A minibinder against a DUF4878 domain-containing protein from Paenibacillus montaniterrae

Target sequence: MGLALLKMRHSMHRKPREGKLDWDNIEAAGVEDELVETIISLFKTVEANDYEAHSAFMYDPSTADLSLIGPYILAVTKLEADQSRLSAVIDEYSLSEISTDVEIVKITMLTSSTDGESSSSFDFVFIKTDGQWKLYKIQ

Starting binder sequence: SEDDELDALVRKLAPLLYAIRRARRDPNFDYRPYLGDDGGDDDDDDDGDDGAEKRRRRAIHRLTMKIAMRLATLSPKQREIVMRRLMRRLRRLQ

Folding the sequences together gives this model.
Amino acid sequence: MGLALLKMRHSMHRKPREGKLDWDNIEAAGVEDELVETIISLFKTVEANDYEAHSAFMYDPSTADLSLIGPYILAVTKLEADQSRLSAVIDEYSLSEISTDVEIVKITMLTSSTDGESSSSFDFVFIKTDGQWKLYKIQ
Amino acid sequence: SEDDELDALVRKLAPLLYAIRRARRDPNFDYRPYLGDDGGDDDDDDDGDDGAEKRRRRAIHRLTMKIAMRLATLSPKQREIVMRRLMRRLRRLQ
């Protein structure tokens, strides 16, 4: 791991989560039930720090890495489907060549910061392969 | 190609890393443009100098999380390539 990554990890070593993620207040908008269930299961593997289970949700299992972000996630609070960029993302990654089902979900989380909690949103690109939703990229 | 995808990611991440480095060194640096639309800025009610410092540290944290999340779906080799290229690009901007 290079010097820049070590410096980033140092700035992230603030206050790891104690205990479980907060699951009580997830709001979902426009995301089909099967994908909502997949996202919850994915974050349960983050909560458990279970690398092997986590890698099964990745389109490319070699990209599984819980150490960069997992300890600092306090809650998942919102899941929103994003239809507006779907066509552009499919083209950018040539996803029609590997899947017929692509969804972008904006996932909002609370994360641990120096002086409490911080809310942030990230675009998760999911593709369906062999009948299962897999995480392809986070944008 | 894979190399083209990594280069595109470097171009997207470089401004974020630049903003982190500037915000750490300059209390007056305007980090708001780099946070984008997912800012979550409506709960910062702290007054005075301590409030501004807390907001700056939270912004640095949020920018760091944006980079970390994008790296979390890359292989270890890809992450090393991206970080190396980011650092090279940022040295040229200083």

All structures and binding outcomes described here were predicted by computation, and none was checked by experiment.

1. The starting binder served as the first baseline, and the substitution was R to H at position 79, in its fourth helix. R79 had rested against target D65 and formed a salt bridge with it. The result was a large predicted loss. The binder could no longer be placed reliably on the target, so its new contacts were unknown. Histidine is shorter than arginine and mostly uncharged at neutral pH, which probably left it unable to maintain the ion pair.

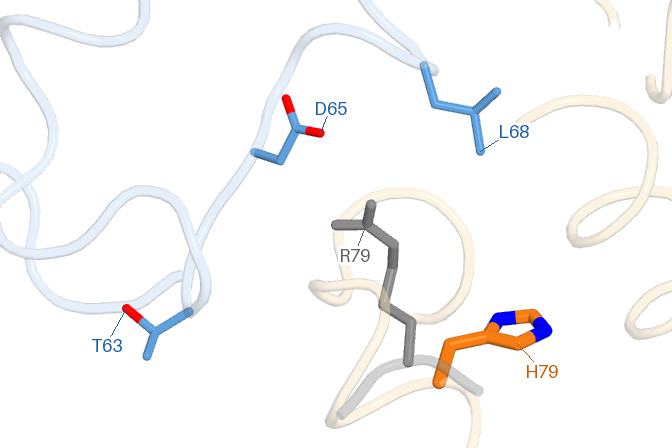
R to H at binder position 79 near target T63, D65 and L68, with the old side chain gray, the new one orange and target residues blue. Only one of the repeated predictions is pictured each time, with dashes for its possible hydrogen bonds; some don't hold up in repeat predictions, and the text doesn't count them.

2. Two substitutions were made together: M to Q at position 65, in the third helix, and L to F at position 74, in the following loop. M65 had touched target M12 and I69, while L74 only grazed target T63 and K137. The pair was predicted to be tolerated, and the baseline stayed. Q65 hydrogen-bonded to target T111 and lay against F122, and F74 leaned on target K137. Binder contacts with target A4, M8 and M12 were lost elsewhere, possibly cancelling these additions.

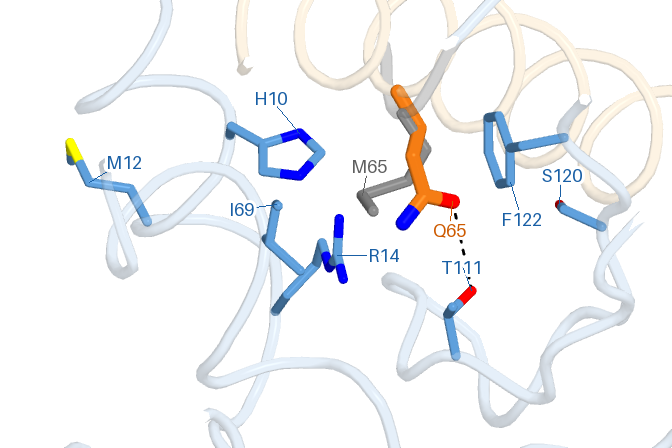
M to Q at binder position 65, with target M12, I69, T111 and F122 among the residues drawn.

3. The substitution was R to Q at position 70, in the third helix. R70 had hydrogen-bonded to the backbone of target I138 and touched Q139. The modelled interaction got stronger, and this design became the baseline. Q70 kept the contact with Q139 but lacked the hydrogen bond, so the contacts did not explain the gain. A smaller, neutral side chain may have been easier to accommodate near target K137.

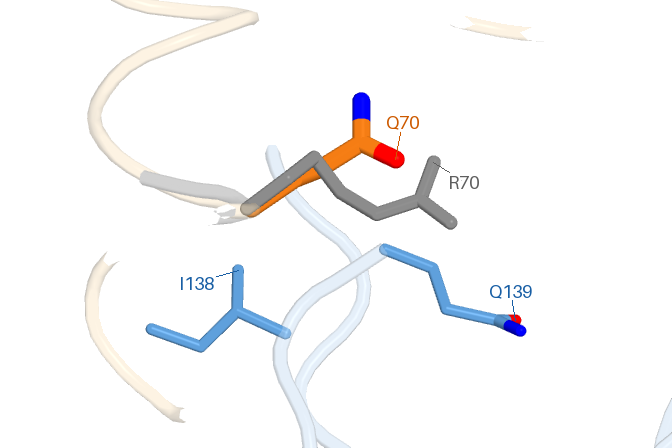
R to Q at binder position 70, beside target I138 and Q139.

4. This design carried M to F at position 65. In the current baseline, M65 lay against target R14 and I69. The substitution was predicted to diminish binding and was dropped. F65 reached a broad patch of target M12, I69, I73, M109, T111 and F122, but binder K54 lost target D115 and binder R57 lost target H13. The rigid ring may have shifted the helix, whereas the flexible methionine and glutamine could adapt to the site. Touching more of the target did not guarantee a better fit.

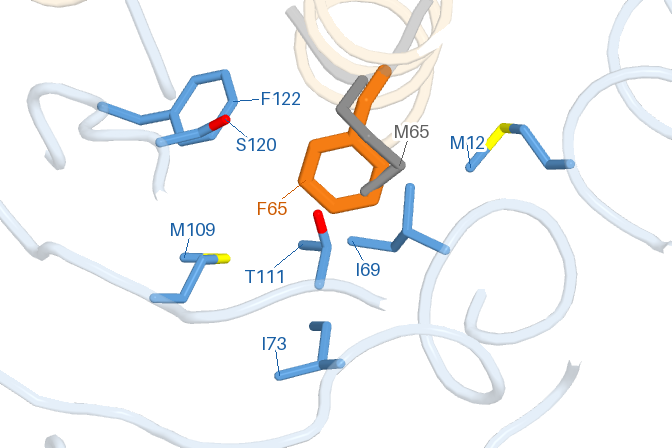
M to F at binder position 65, among target residues including M12, I69, M109, T111 and F122.

5. Next came A to I at position 68, where the third-helix alanine had touched target L68. Predicted binding was essentially unchanged, and the alanine was retained. The isoleucine met the same leucine. Elsewhere, binder M69 gained target F124 and binder R79 gained target L68, while binder R57 and M65 lost target H13 and I69, respectively. The extra bulk seemed to redistribute contacts without improving them overall.

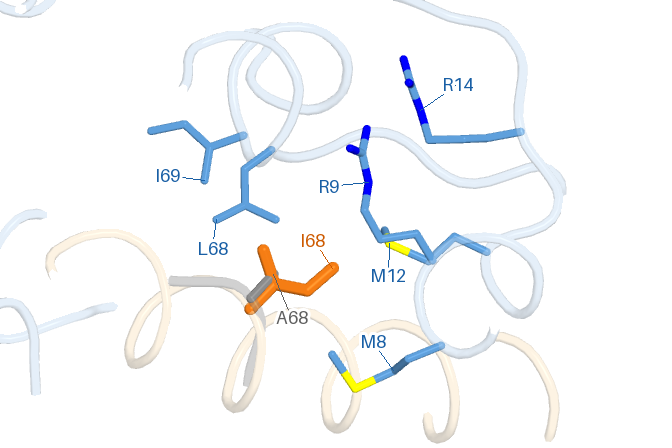
A to I at binder position 68, near target M8, M12, L68 and I69.

6. The substitution was S to T at position 75, in the loop between the third and fourth helices. S75 had made only glancing contact with target S62 and T63. There was a predicted gain, and T75 joined Q70 in the baseline. The threonine remained at the margin, brushing target D60, S62 and T63, while binder M83 exchanged target A4 for G2 and binder I67 lost target M8. These contacts offered no clear explanation. The small branched side chain may have steadied the loop while preserving its hydroxyl group.

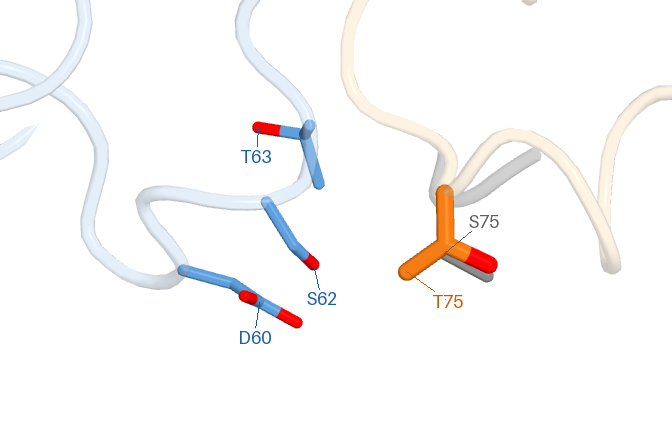
S to T at binder position 75, near target D60, S62 and T63.

7. This design combined R to K at position 24, in the first helix, with R to E at position 62, in the third. R24 had lightly touched target R9 and H13, and R62 had skimmed target S118, S119 and S120. Together they were predicted to be damaging, and neither was kept. K24 found no lasting partner, and E62 hydrogen-bonded to target S118. Binder R57, I60 and H61 all lost interactions with target H13, which may have outweighed the new bond. Neither substitution could be blamed individually.

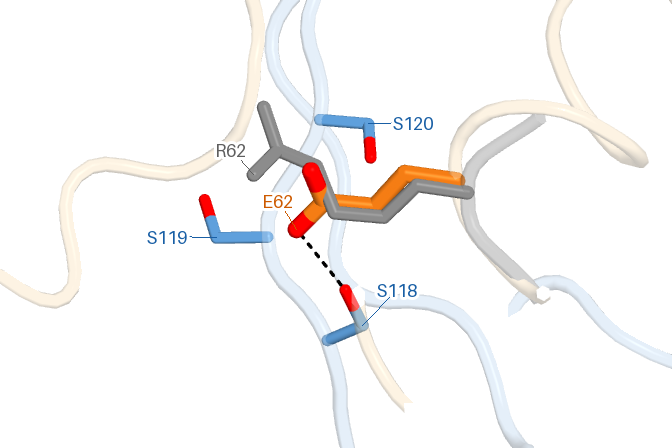
R to E at binder position 62, beside target S118, S119 and S120.

8. At the end of the third helix, the substitution was A to V at position 72. A72 had sat against target I69. The modelled interaction got weaker, so the alanine stayed. V72 touched both target L68 and I69, but farther back along the helix, binder K54 lost target D115 and binder R57 and I60 lost target H13. Valine is bulkier and less suited to helices than alanine, and it may have nudged this helix out of position.

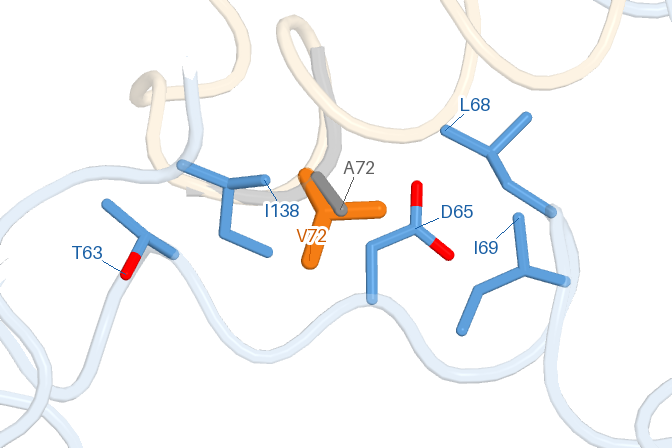
A to V at binder position 72, with target L68, I69 and I138 among the residues drawn.

9. The loop substitution here was L to P at position 74. The leucine had been in marginal contact with target T63 and K137. A large predicted loss followed, and the design was discarded. No dependable bound arrangement emerged. Since phenylalanine had been tolerated here as part of design 2, the likely problem was the backbone: proline restricts its angles and removes an amide hydrogen, and could have distorted the loop next to binder T73.

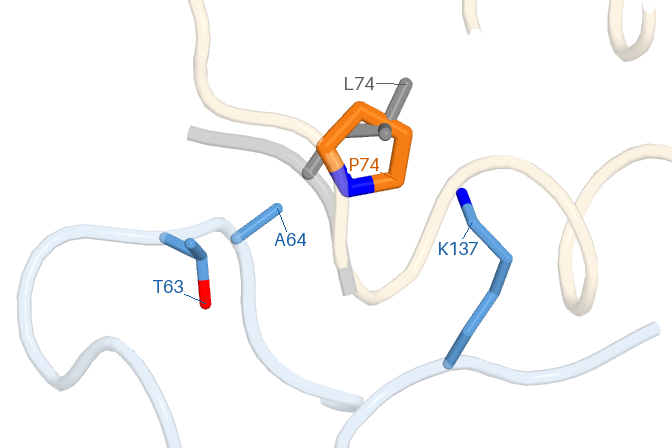
L to P at binder position 74, near target T63, A64 and K137.

10. The substitution was M to Y at position 69, in the third helix. M69 had nestled among target I69, I73, M109, F122 and I138. This was predicted to be severely damaging and was not carried forward. The model gave no trustworthy placement of the binder. A flexible, nonpolar methionine suits such a hydrophobic pocket, whereas tyrosine probably brought too rigid a ring and a hydroxyl that was costly to bury.

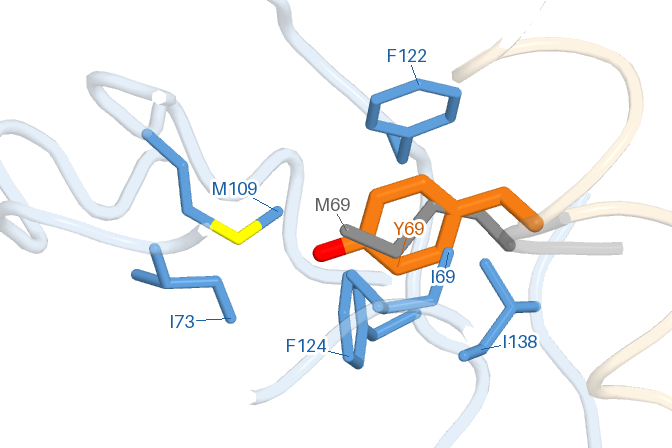
M to Y at binder position 69, among target I69, I73, M109, F122, F124 and I138.

11. Neighbors in the third helix were changed together: I to L at position 60 and H to F at position 61. I60 had touched target H13. H61 had hydrogen-bonded to target T111 and the backbone of H13, and also touched R14 and S113. Predicted binding fell sharply, and the baseline stood. L60 made no persistent contact, while F61 lay against target M12, T111, S112 and S113 without hydrogen bonds. Binder R57, T64 and M65 also lost their hold on target H13 or R14. Removing the histidine's polar ring nitrogens was a plausible cause, although the leucine could have contributed.

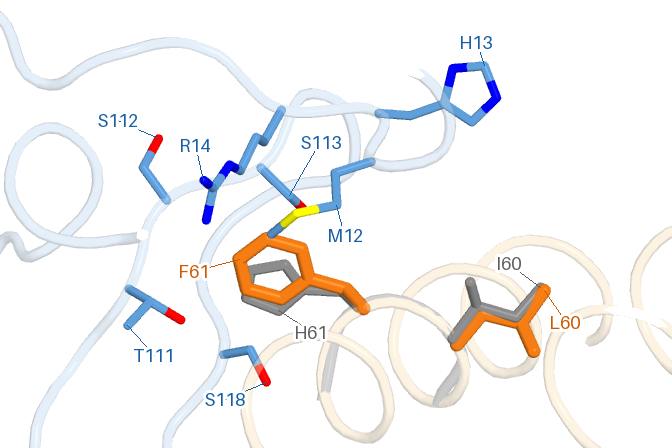
H to F at binder position 61 and I to L at position 60, near target M12, H13, R14, T111 and S113.

12. The substitution was D to Q at position 38, in a long acidic loop. The backbone of D38 had hydrogen-bonded to the backbone of target S121, on a strand. The outcome was a predicted loss, and the aspartate was retained. Q38 still bonded to the backbone of S121, and binder R62 gained a bond to the backbone of target S119. However, binder R57, H61 and T64 lost interactions with target H13 or R14. The longer, neutral side chain may have altered how the loop sat, with consequences for the third helix.

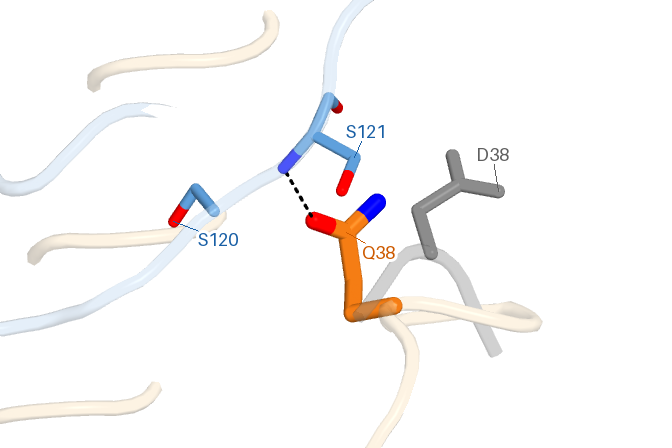
D to Q at binder position 38, beside target S120 and S121.

13. This design paired G to L at position 40 with T to H at position 75, both in loops. G40 had just reached target S119, and T75 had brushed target D60, S62 and T63. The combination was predicted to diminish binding and was set aside. L40 had no consistent target partner, and H75 only grazed target S62 and T63. Binder I67 and L71 gained target M8, but binder I60, H61 and T64 lost interactions with target H13 or R14. Either larger side chain might have disturbed its loop.

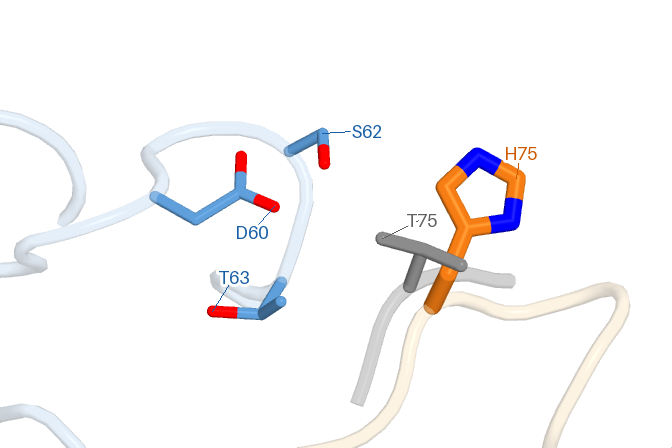
T to H at binder position 75, near target D60, S62 and T63.

14. The substitutions were H to N at position 61 and T to L at position 73. H61 had bonded to target T111 and the backbone of H13. T73, just past the third helix, had touched target L135, K137 and I138 and hydrogen-bonded to the backbone of I138. The modelled interaction got much weaker, and both were rejected. The binding geometry was too uncertain to assign contacts. Asparagine may have been too short to replace the histidine, and leucine has no hydroxyl to offer a backbone, but their effects could not be separated.

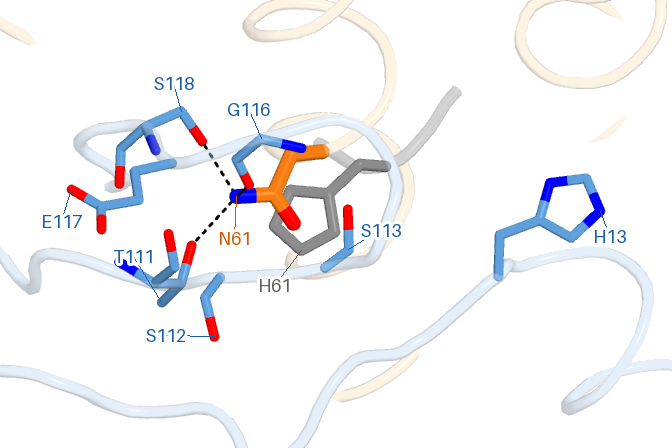
H to N at binder position 61, with target H13, T111 and S113 among the residues drawn.

15. Two substitutions were made in the first helix: E to Q at position 5 and K to R at position 12. E5 had rested on target Y93, and K12 had only skimmed target Q139. The pair was predicted to be advantageous and entered the baseline. Q5 kept the contact with Y93, and R12 formed a salt bridge with target E92. Binder D38 and R58 gained hydrogen bonds to the backbones of target S121 and E117, respectively, and binder M65 reached target F122. Arginine's reach and the removal of a negative charge near E92 could both have helped.

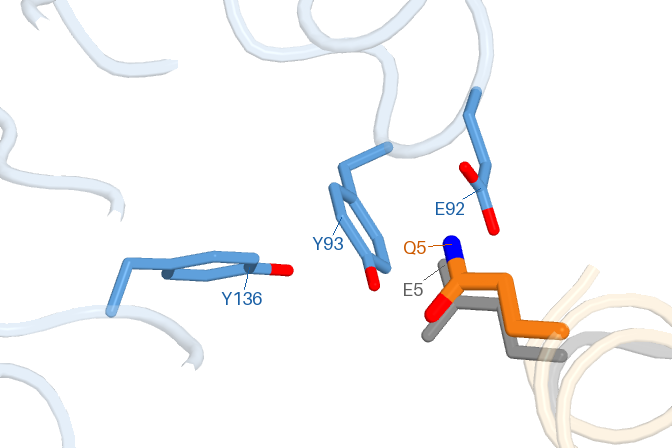
E to Q at binder position 5, near target E92, Y93 and Y136.

16. The substitution was G to N at position 36, a loop site without regular target contact. It was predicted to be tolerated, and the baseline remained design 15. N36 also stayed clear of the target. Binder R79 gained a hydrogen bond to the backbone of target T63, while the interactions that binder D38, R58 and M65 had just acquired disappeared. Those particular interactions therefore seemed dispensable or easily compensated.

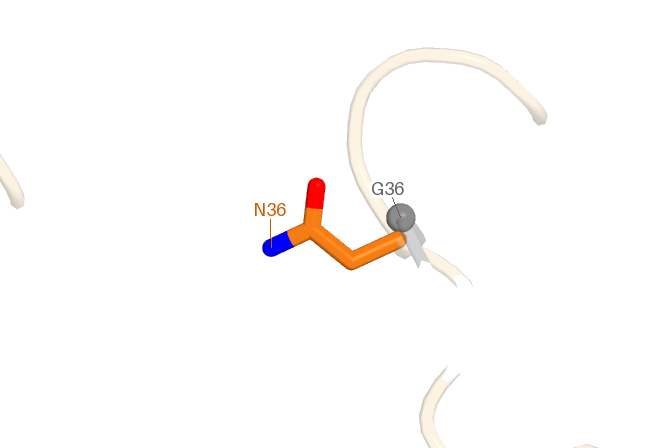
G to N at binder position 36, with no target residue close enough to be drawn.

17. This design carried R to H at position 12, where the arginine had formed the salt bridge with target E92. The predicted loss was large, and R12 was kept. H12 failed to engage the target, and binder M65 lost target R14 and F122. Histidine probably lacked both the length and the reliable positive charge needed to pair with E92. This supported an important role for R12, though it did not establish how much Q5 had contributed to design 15.

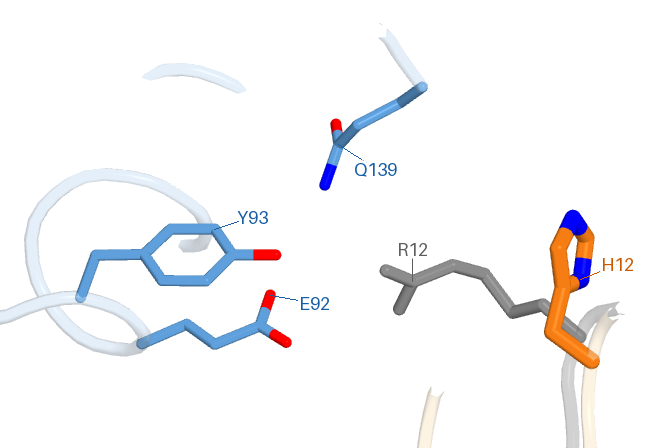
R to H at binder position 12, near target E92, Y93 and Q139.

18. The substitution was M to D at position 87, in the fourth helix, where methionine had no sustained target contact. Predicted binding held about level, and the substitution was not adopted. D87 likewise had no regular partner. Binder R79 gained a bond to the backbone of target T63, while binder R58 lost its bond to target E117 and binder M65 lost target Y72. The position was probably peripheral enough to accept a charge.

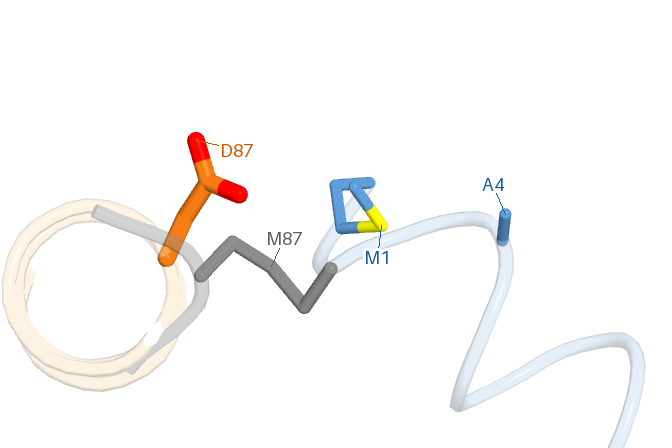
M to D at binder position 87, near target M1 and A4.

Design 15 was the best overall, with a confidently modelled interface and a large predicted gain over the start. It carried E to Q at position 5, K to R at position 12, R to Q at position 70 and S to T at position 75.

Final binder sequence: SEDDQLDALVRRLAPLLYAIRRARRDPNFDYRPYLGDDGGDDDDDDDGDDGAEKRRRRAIHRLTMKIAMQLATLTPKQREIVMRRLMRRLRRLQ

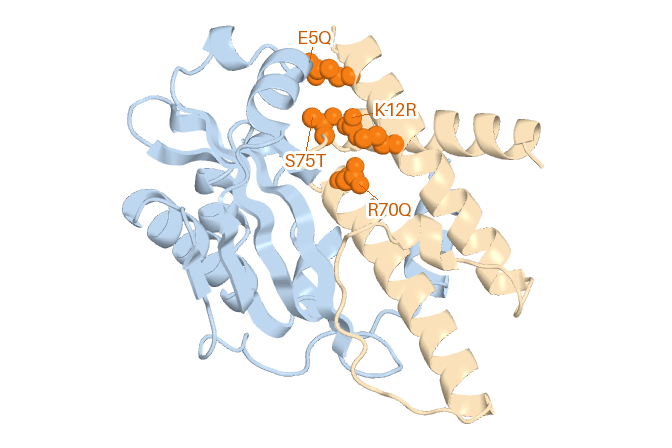
The whole final complex, with the target pale blue, the binder pale orange and side chains that differ from the start as orange spheres.

The predictions favored a binder whose third helix carried most of the interface. That meant flexible, nonpolar methionine at position 69 in the target pocket of I69, I73, M109, F122 and I138, an adaptable side chain at 65, and small alanine at 72. Hydrogen-bonding residues flanked this core: binder H61 toward target H13 and T111, and binder T73 toward target I138, although each was tested only in paired substitutions. Long, positive arginines were favored at 12 and 79, opposite target E92 and D65. Neutral glutamine was preferred to arginine at 70, threonine to serine at 75, and aspartate to glutamine at 38.

The predictions argued against aromatic rings at binder positions 65 and 69, valine at 72, proline at 74 and histidine in place of either salt-bridging arginine. Positions 36, 68 and 87 accepted the substitutions tried. Added contacts alone were a poor guide, and designs with weaker predicted binding often gained some while loosening their hold on the target loop at H13 and R14.